# Reading a nanobody interface with AfsQ1

AfsQ1 is a bacterial transcriptional regulatory protein, and the sequence here may represent one domain of it. The binding site combines a largely hydrophobic helical surface with a neighbouring loop.

Target sequence: MSEKKILFVDDEVQILQMLEEAFKLYDYKVLTAESAESALEILAKESIMVMFLDLKLPGMSGIDLCRQIRKKNQIAVIHALTGYSNFFGLLECRSAGFDDFFIKPVGLKALFKAAESAFEKIERWKVFEYDLA

Starting nanobody: QVQLQESGGGLVQPGGSLRLSCSASGSDDFFFYTGWYRQALGKQRELVANIYLDGSTYYIDSVKGRFTISRDNAKNMVYLQMNSLKPEDTAVYFCNAEEWIVSYRAEIYDYWGQGTQVTVSS

Structure prediction before any mutation:
């Protein structure tokens, strides 16, 4: 994989800044969005296969965002990264297409491991010669 | 509760070596950076060296080439190898760590050890 792009979606700018700074140290290309609508604009321009979405977002929720992404991308690894009070439905999140869930507060170790695992999975799937658009 | 504990200080002759260790307890997380500071009697605490999560390092000029900082993330340990010690290196050495947490907001926690004495004298 020549470039490892990650999208973080969270309405708290300081969280996005923290994640961007931390993940850039490991040579990830980090993109951030403060809303679901902004995330969709980014995804229209960029091929991103690993994402972390907060469920509580202004306007469209992270669950609805995941459903929108899954209309065009069944391969990407999409994780929820959200507070406990915002996570009431495991089945709803799985049905929306989330791959895994991380409940705040969470440290960098768990997020780096999740990202590494996501890219390893994407790389393994390249053997089947599918289009990773 | 995160706690940092230094060890490895002591008395050494000029030109000698010491290895300081800093252990962290109370967290399984990665620290964004860790480092060593020192405070000589009657002086302000000063940075000596730090090491970031990706392994990149920084040293103040007076210790470059003589001191080496390293970390073992699996053991939550940070080390300072001090070679070619000089009387000017006499100080209490403190371990410092910064933990980054994604919560309702971005949370940054700064932790300090209690210090270990290094004395360089003939």
């Amino acid at each position: 994989m020549s470039e490892k792009k990650i999208l973080f979606v969270d309405d708290e700018v300081q969280i996005l800044q923290m994640l961007e700074e931390a993940f850039k140290l490991y040579d990830y290309k980090v993109l951030t969005a403060e809303s679901a609508e902004s995330a969709l604009e980014i995804l229209a321009k960029e091929s991103i296969m690993v994402m972390f979405l907060d469920l509580k977002l202004p306007g469209m929720s992270g669950i609805d965002l995941c459903r929108q992404i899954r209309k065009k991308n069944q391969i990407a690894v999409i994780h929820a990264l959200t507070g406990y009070s915002n996570f009431f439905g495991l089945l709803e999140c799985r049905s929306a297409g989330f791959d895994d869930f991380f409940i705040k507060p969470v440290g960098l170790k768990a997020l780096f491991k999740a990202a590494e695992s996501a890219f390893e999975k994407i790389e393994r799937w390249k053997v089947f010669e599918y289009d990773l658009a | 509760q995160v706690q940092l504990q230094e060890s490895g200080g002591g008395l050494v002759q000029p030109g000698g070596s010491l290895r300081l260790s800093c252990s962290a307890s109370g967290s399984d997380d990665f620290f964004f950076y860790t480092g060593w500071y020192r405070q000589a009697l009657g002086k302000q605490r000063e940075l000596v060296a730090n090491i970031y999560l990706d392994g990149s390092t920084y040293y103040i000029d007076s210790v470059k080439g003589r001191f080496t900082i390293s970390r073992d993330n699996a053991k939550n340990m940070v080390y300072l190898q001090m070679n070619s010690l000089k009387p000017e290196d006499t100080a209490v050495y403190f371990c410092n760590a910064e933990e980054w947490i994604v919560s309702y907001r971005a949370e940054i926690y700064d932790y300090w050890g209690q210090g270990t004495q290094v004395t360089v004298s003939s």

All structures and outcomes here are computed predictions, and none has been checked by experiment. Numbering is sequential along each chain and follows no antibody scheme. Each round mutates the best design so far, initially the starting nanobody, in its binding loops (CDR1, CDR2 and CDR3).

## CDR1, CDR2 and the tip of CDR3

Q: What would you expect F30T+F32L to do to binding?

A: It is predicted to weaken it. The binder's F30 rests against target K109, and F32 against target A22, L25 and L108. Both smaller replacements only graze the target, suggesting that they lack the reach of the rings.

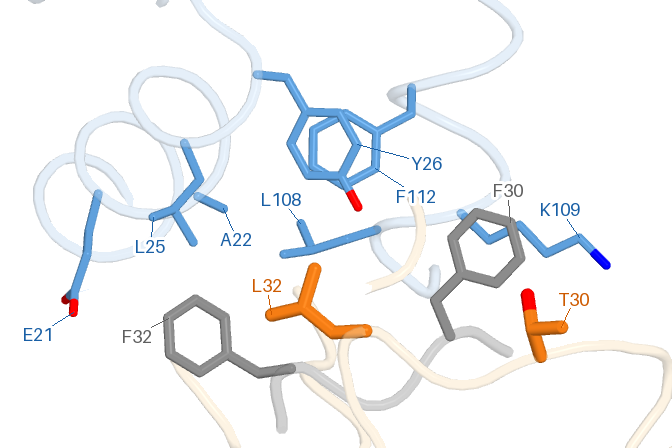
F30T+F32L near target E21, A22, L25, Y26, L108, K109 and F112, with old side chains gray, new ones orange and target residues blue. Only one of the repeated predictions is pictured each time, with dashes for its possible hydrogen bonds; a bond that most other predictions lack is treated as absent in the text.

Q: Would S103W be worth keeping?

A: No, predicted binding declines sharply. Serine lies against target P105, and tryptophan reaches K104 as well. The bulky ring may be hard to accommodate, but the contacts alone do not explain the loss.

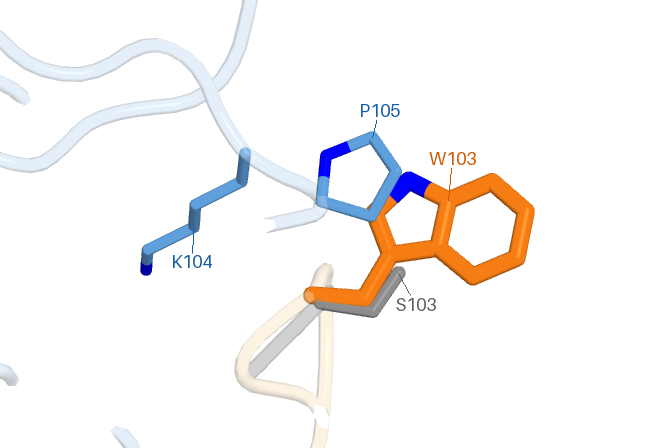
S103W beside target K104 and P105.

Q: Would E107A disrupt binding?

A: Yes, modelled binding weakens. Glutamate and alanine both merely brush target M18. Elsewhere, binder L53 loses its backbone hydrogen bond to target Y26, so the effect may be indirect.

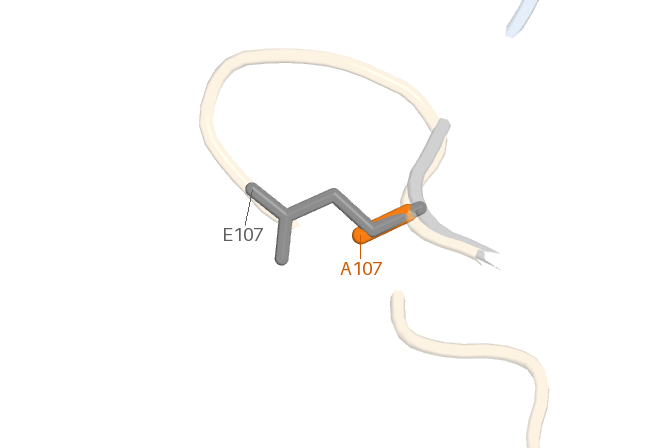
E107A, with no target residue close enough to draw.

Q: Does F32N+D54T sacrifice binding strength?

A: Yes, predicted strength falls. Polar N32 keeps target L108 but loses A22 and L25, while T54 keeps target Y26 but also leaves L25. Poorer coverage of this hydrophobic patch is a plausible cause.

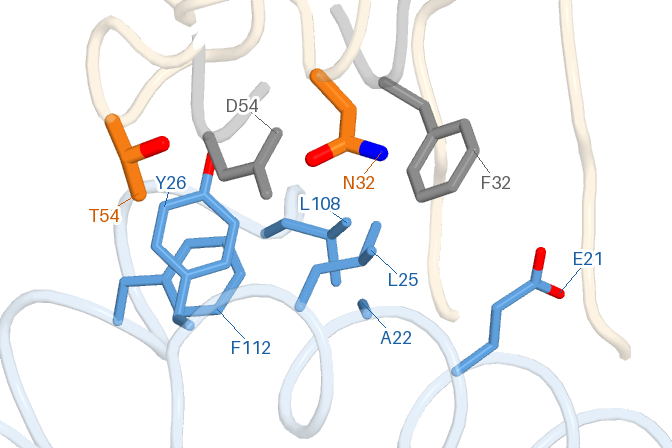
F32N+D54T near target E21, A22, L25, Y26, L108 and F112.

Q: Is S103D+A106I bad news for binding?

A: Yes, predicted binding suffers greatly. Beforehand, S103 meets target P105 and A106 nestles against target Q14, I15 and M18. The mutant cannot be placed reliably, so whether charge or bulk is responsible remains unknown.

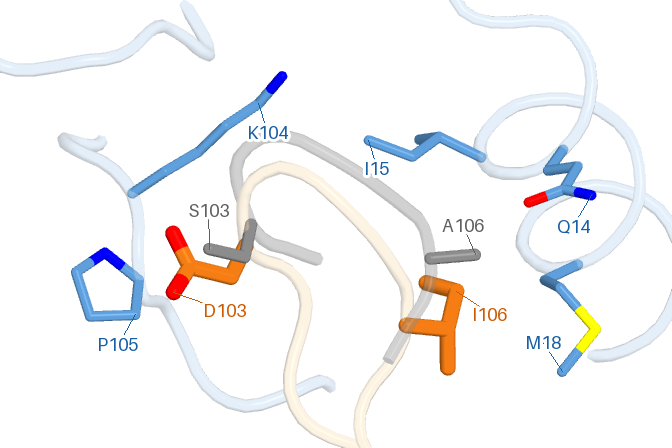
S103D+A106I with target Q14, I15, M18, K104 and P105.

Q: How would you characterise the impact of D28Y+F32I on the bound state?

A: Its computed stability is about the same, and the pair is not kept. Position 28 loses its backbone hydrogen bond to target K109. I32 retains target A22 and L25, and binder F30 gains target F112, which may offset the losses.

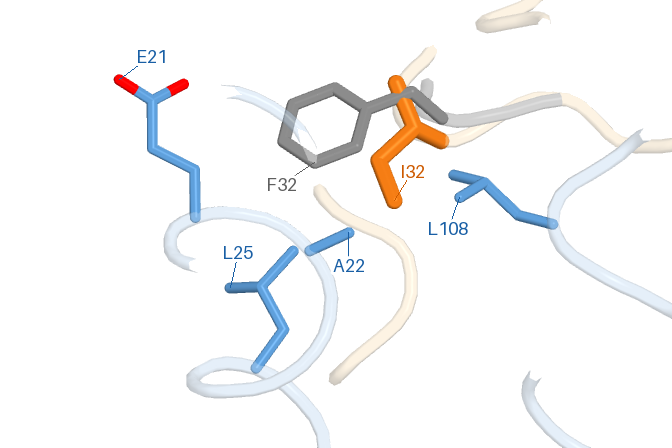
F32I beside target E21, A22, L25 and L108.

Q: What should F32L+I101K do to binding strength?

A: The prediction is weaker binding. L32 holds only target L25, and K101 gives up isoleucine's packing against target P105. Either loss of nonpolar contact could be responsible.

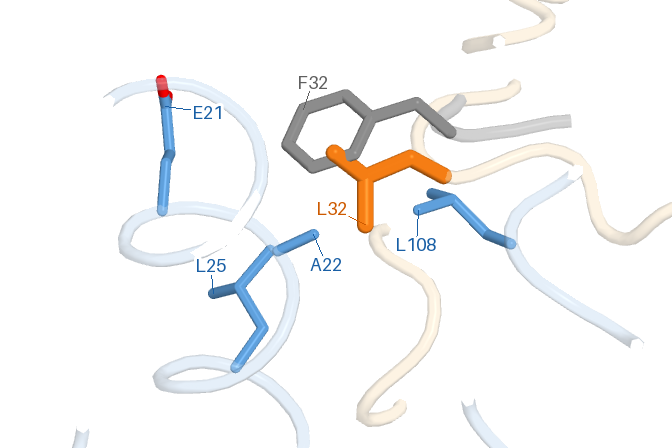
F32L beside target E21, A22, L25 and L108.

Q: If F32I+D54H were adopted, would it be worth keeping?

A: Not especially; predicted binding barely changes, and the pair is set aside. I32 retains target A22 and L108. H54 preserves contact with target L25 and Y26 and adds a hydrogen bond to the L25 backbone, perhaps compensating for the lost phenyl ring.

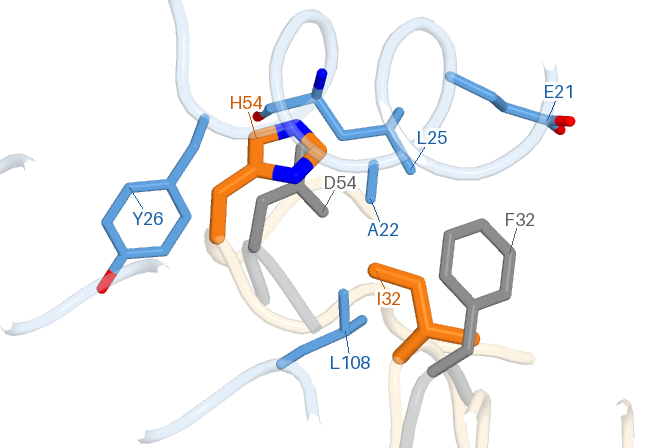
F32I+D54H near target E21, A22, L25, Y26 and L108.

Q: Would D29T+W100H disrupt binding?

A: Yes, severely in the model, which finds no dependable placement. The pair removes an aspartate that hydrogen-bonds to the backbone of target L108 and K109, and a broad ring covering target M18, E21, A22 and L108. Their separate costs are unknown.

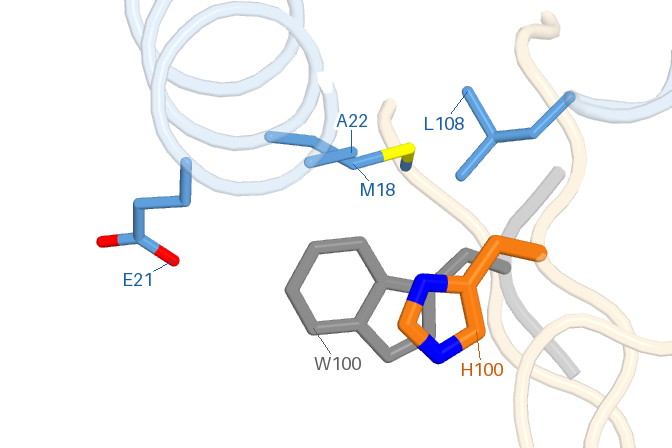
W100H with target M18, E21, A22 and L108.

## Around target Y26 and K109

Q: Does D28H sacrifice binding strength?

A: Yes, predicted strength drops. Histidine makes no lasting contact, so the backbone hydrogen bond to target K109 disappears. That bond also vanishes in the neutral D28Y+F32I, so it may be only part of the explanation.

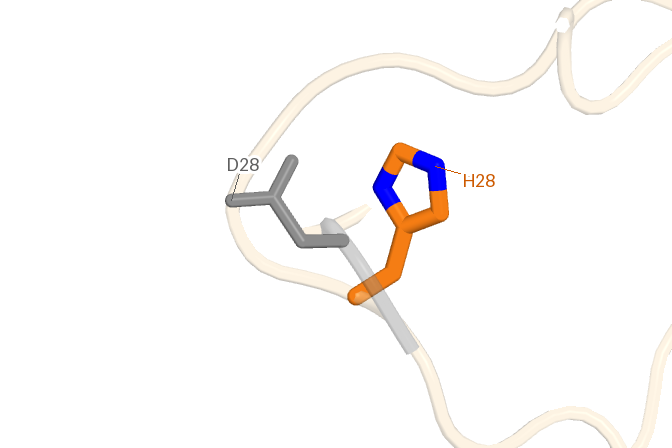
D28H, with the old binder laid onto the new pose and no target residue close enough to draw.

Q: Is L53I bad news for binding?

A: No, predicted binding rises, and this becomes the best design so far. Isoleucine keeps the backbone hydrogen bond to target Y26 and the packing against Y26 and F112, then adds L108. Branching nearer the backbone seems to fit this hydrophobic patch better at the same size.

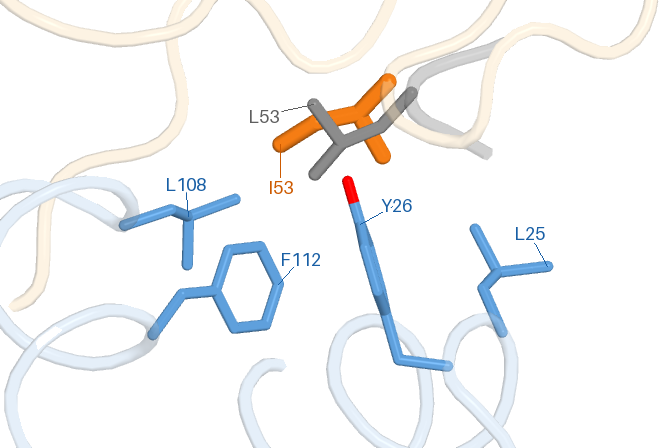
L53I among target L25, Y26, L108 and F112.

Q: How does D29G affect the bound state?

A: The modelled complex is greatly destabilised. Glycine loses the contact with target G107 and the hydrogen bonds to the backbone of L108 and K109. These residues begin a helix, where exposed amide groups probably suit aspartate's carboxylate. Glycine may also loosen CDR1.

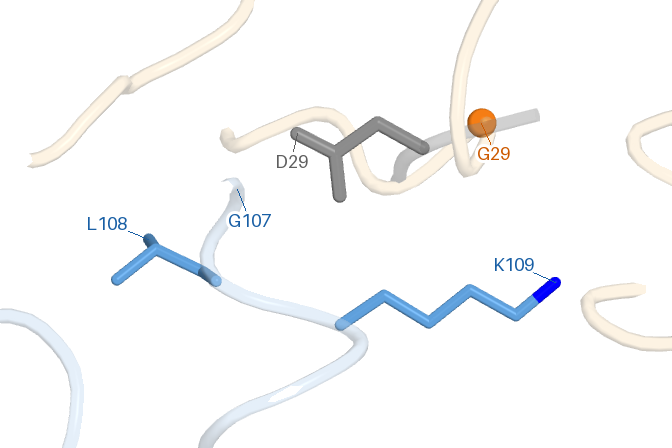
D29G beside target G107, L108 and K109.

Q: What would you expect from D28S?

A: Predicted binding is much weaker. The backbone hydrogen bond to target K109 goes, and binder I53, V102 and A106 lose packing against target L108, V106 and I15, respectively. Such scattered losses suggest a shift in how the nanobody sits.

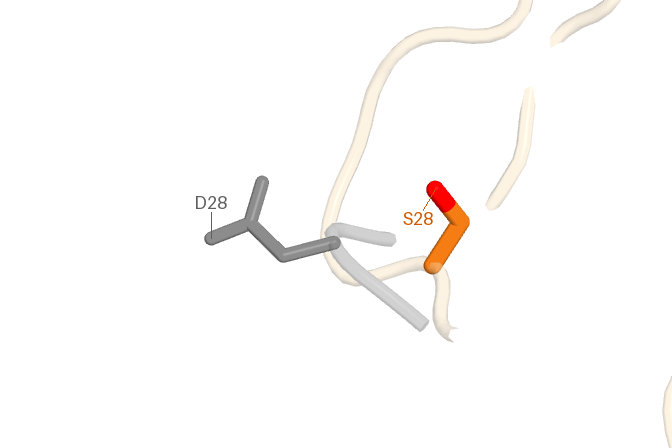
D28S, with no target residue near enough to show.

Q: Would Y52F+D54G be worth keeping?

A: Yes, predicted binding improves, and both mutations join L53I in the best design so far. Y52 has no stable contact, whereas F52 settles against target L25, as does binder I53. G54 only skims target L25 and Y26, where aspartate sat closely. Shedding a hydroxyl and a charge may suit this nonpolar surface, though neither mutation is tested alone.

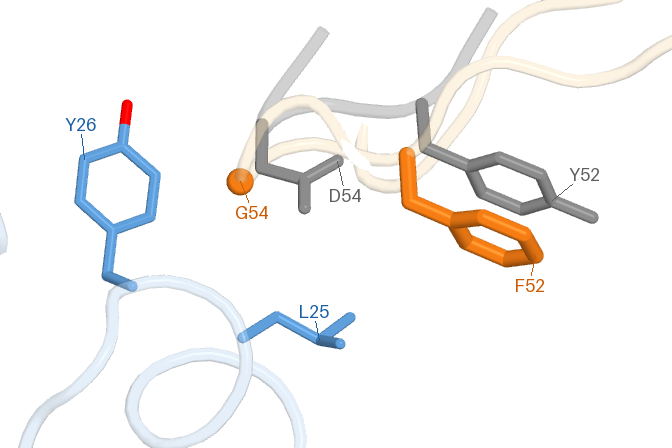
Y52F+D54G beside target L25 and Y26.

## CDR3 and the flanking contacts

Q: Would W100R+V102I disrupt binding?

A: No, predicted binding looks undisturbed, though the pair is not carried forward. R100 keeps target M18 and L108, loses A22 and forms a salt bridge with E21. I102 retains valine's contacts, including the backbone hydrogen bond with target V106, and adds M18 and L111. Gains and losses may cancel.

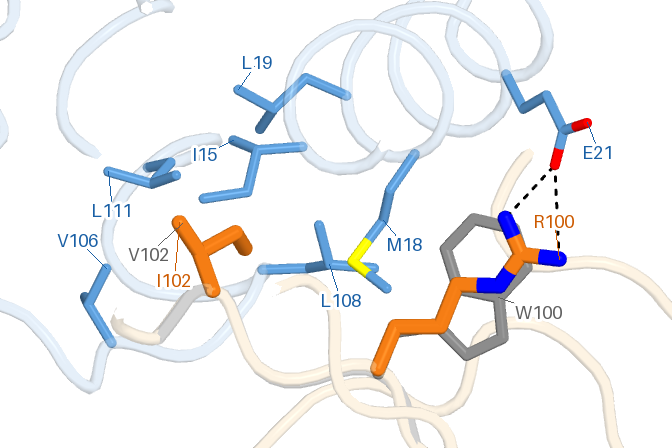
W100R+V102I among target I15, M18, L19, E21, V106, L108 and L111.

Q: Does F30V+S103G sacrifice binding strength?

A: Yes, computed strength declines. V30 keeps target K109 but trades F112 for L108, while G103 loses close contact with target P105. Reduced packing or a more flexible CDR3 could account for it.

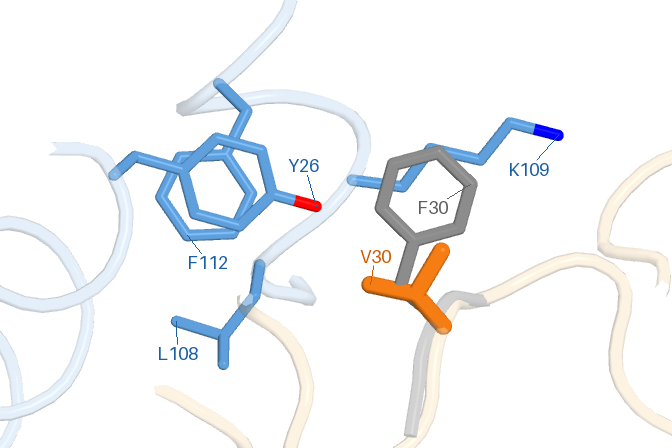
F30V near target Y26, L108, K109 and F112.

Q: Is I53L+S103E bad news for binding?

A: Yes, predicted binding suffers badly. L53 keeps target F112 and gains K109 but leaves L25, Y26 and L108, consistent with the earlier preference for isoleucine. E103 still meets target P105, and its share of the loss is unclear.

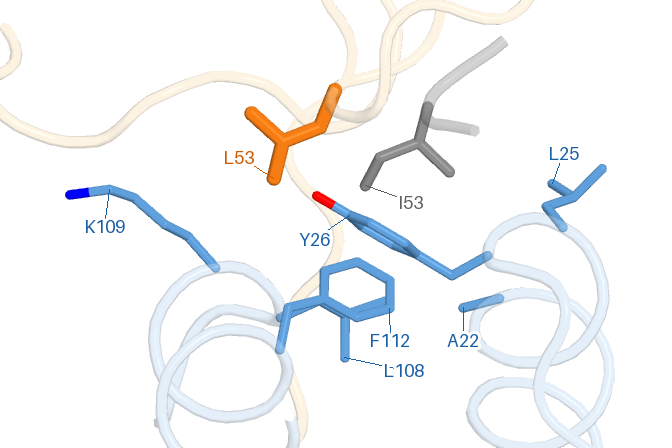
I53L near target A22, L25, Y26, L108, K109 and F112.

Q: How would you characterise the impact of S103G+A106L?

A: The bound state is predicted to be far less stable. Despite its size, L106 keeps only target M18, losing Q14 and I15. G103 only brushes target P105, and binder V102 loses target L19. Leucine may prop CDR3 away from the helix, although glycine could also contribute.

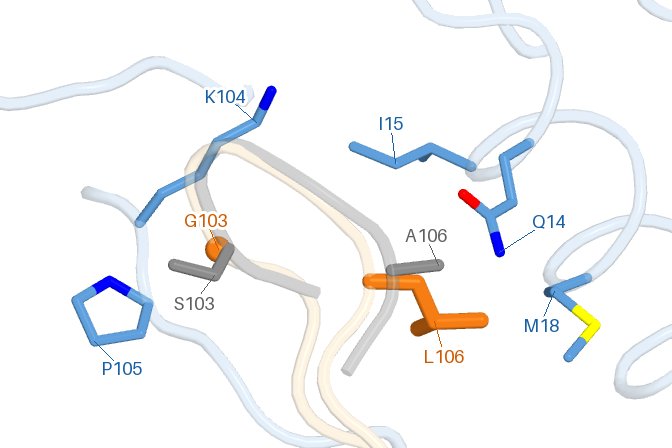
S103G+A106L with target Q14, I15, M18, K104 and P105.

## The whole interface

The best design overall carries Y52F+L53I+D54G. It is predicted to bind far better than the starting nanobody, and its interface is modelled with confidence.

Final sequence: QVQLQESGGGLVQPGGSLRLSCSASGSDDFFFYTGWYRQALGKQRELVANIFIGGSTYYIDSVKGRFTISRDNAKNMVYLQMNSLKPEDTAVYFCNAEEWIVSYRAEIYDYWGQGTQVTVSS

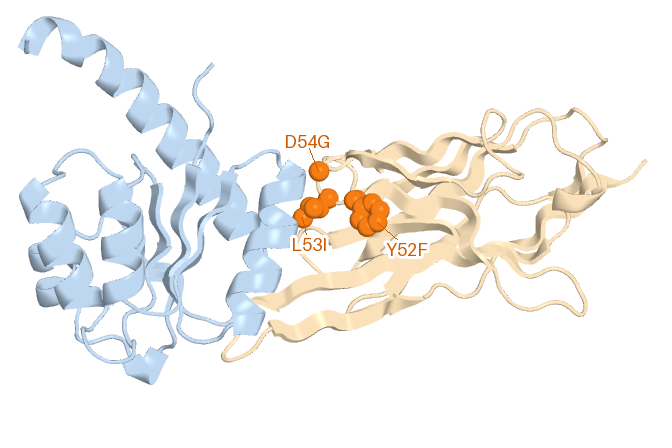
The final complex, with the target pale blue, the binder pale orange and the side chains that differ from the start as orange spheres.

In CDR2, the predictions favour a nonpolar face: isoleucine at 53 against target L25, Y26, L108 and F112, together with the F52 and G54 pair. In CDR1, they favour keeping D28 and D29 near the start of the target helix at L108 and K109, with hydrophobic side chains at 30 and 32. Isoleucine is tolerated at 32 in the pairs tried, while pairs containing leucine or asparagine there fare worse.

In CDR3, they favour W100 across target M18 and A22, and V102 bonded through its backbone to target V106, although R100 with I102 does about as well. Keep binder I101 and S103 beside target P105, a small A106 against the helix, and E107. The changes to avoid most are glycine at 29, serine at 28 and tryptophan at 103. Every pair that replaces S103 or enlarges A106 is also predicted to bind less well.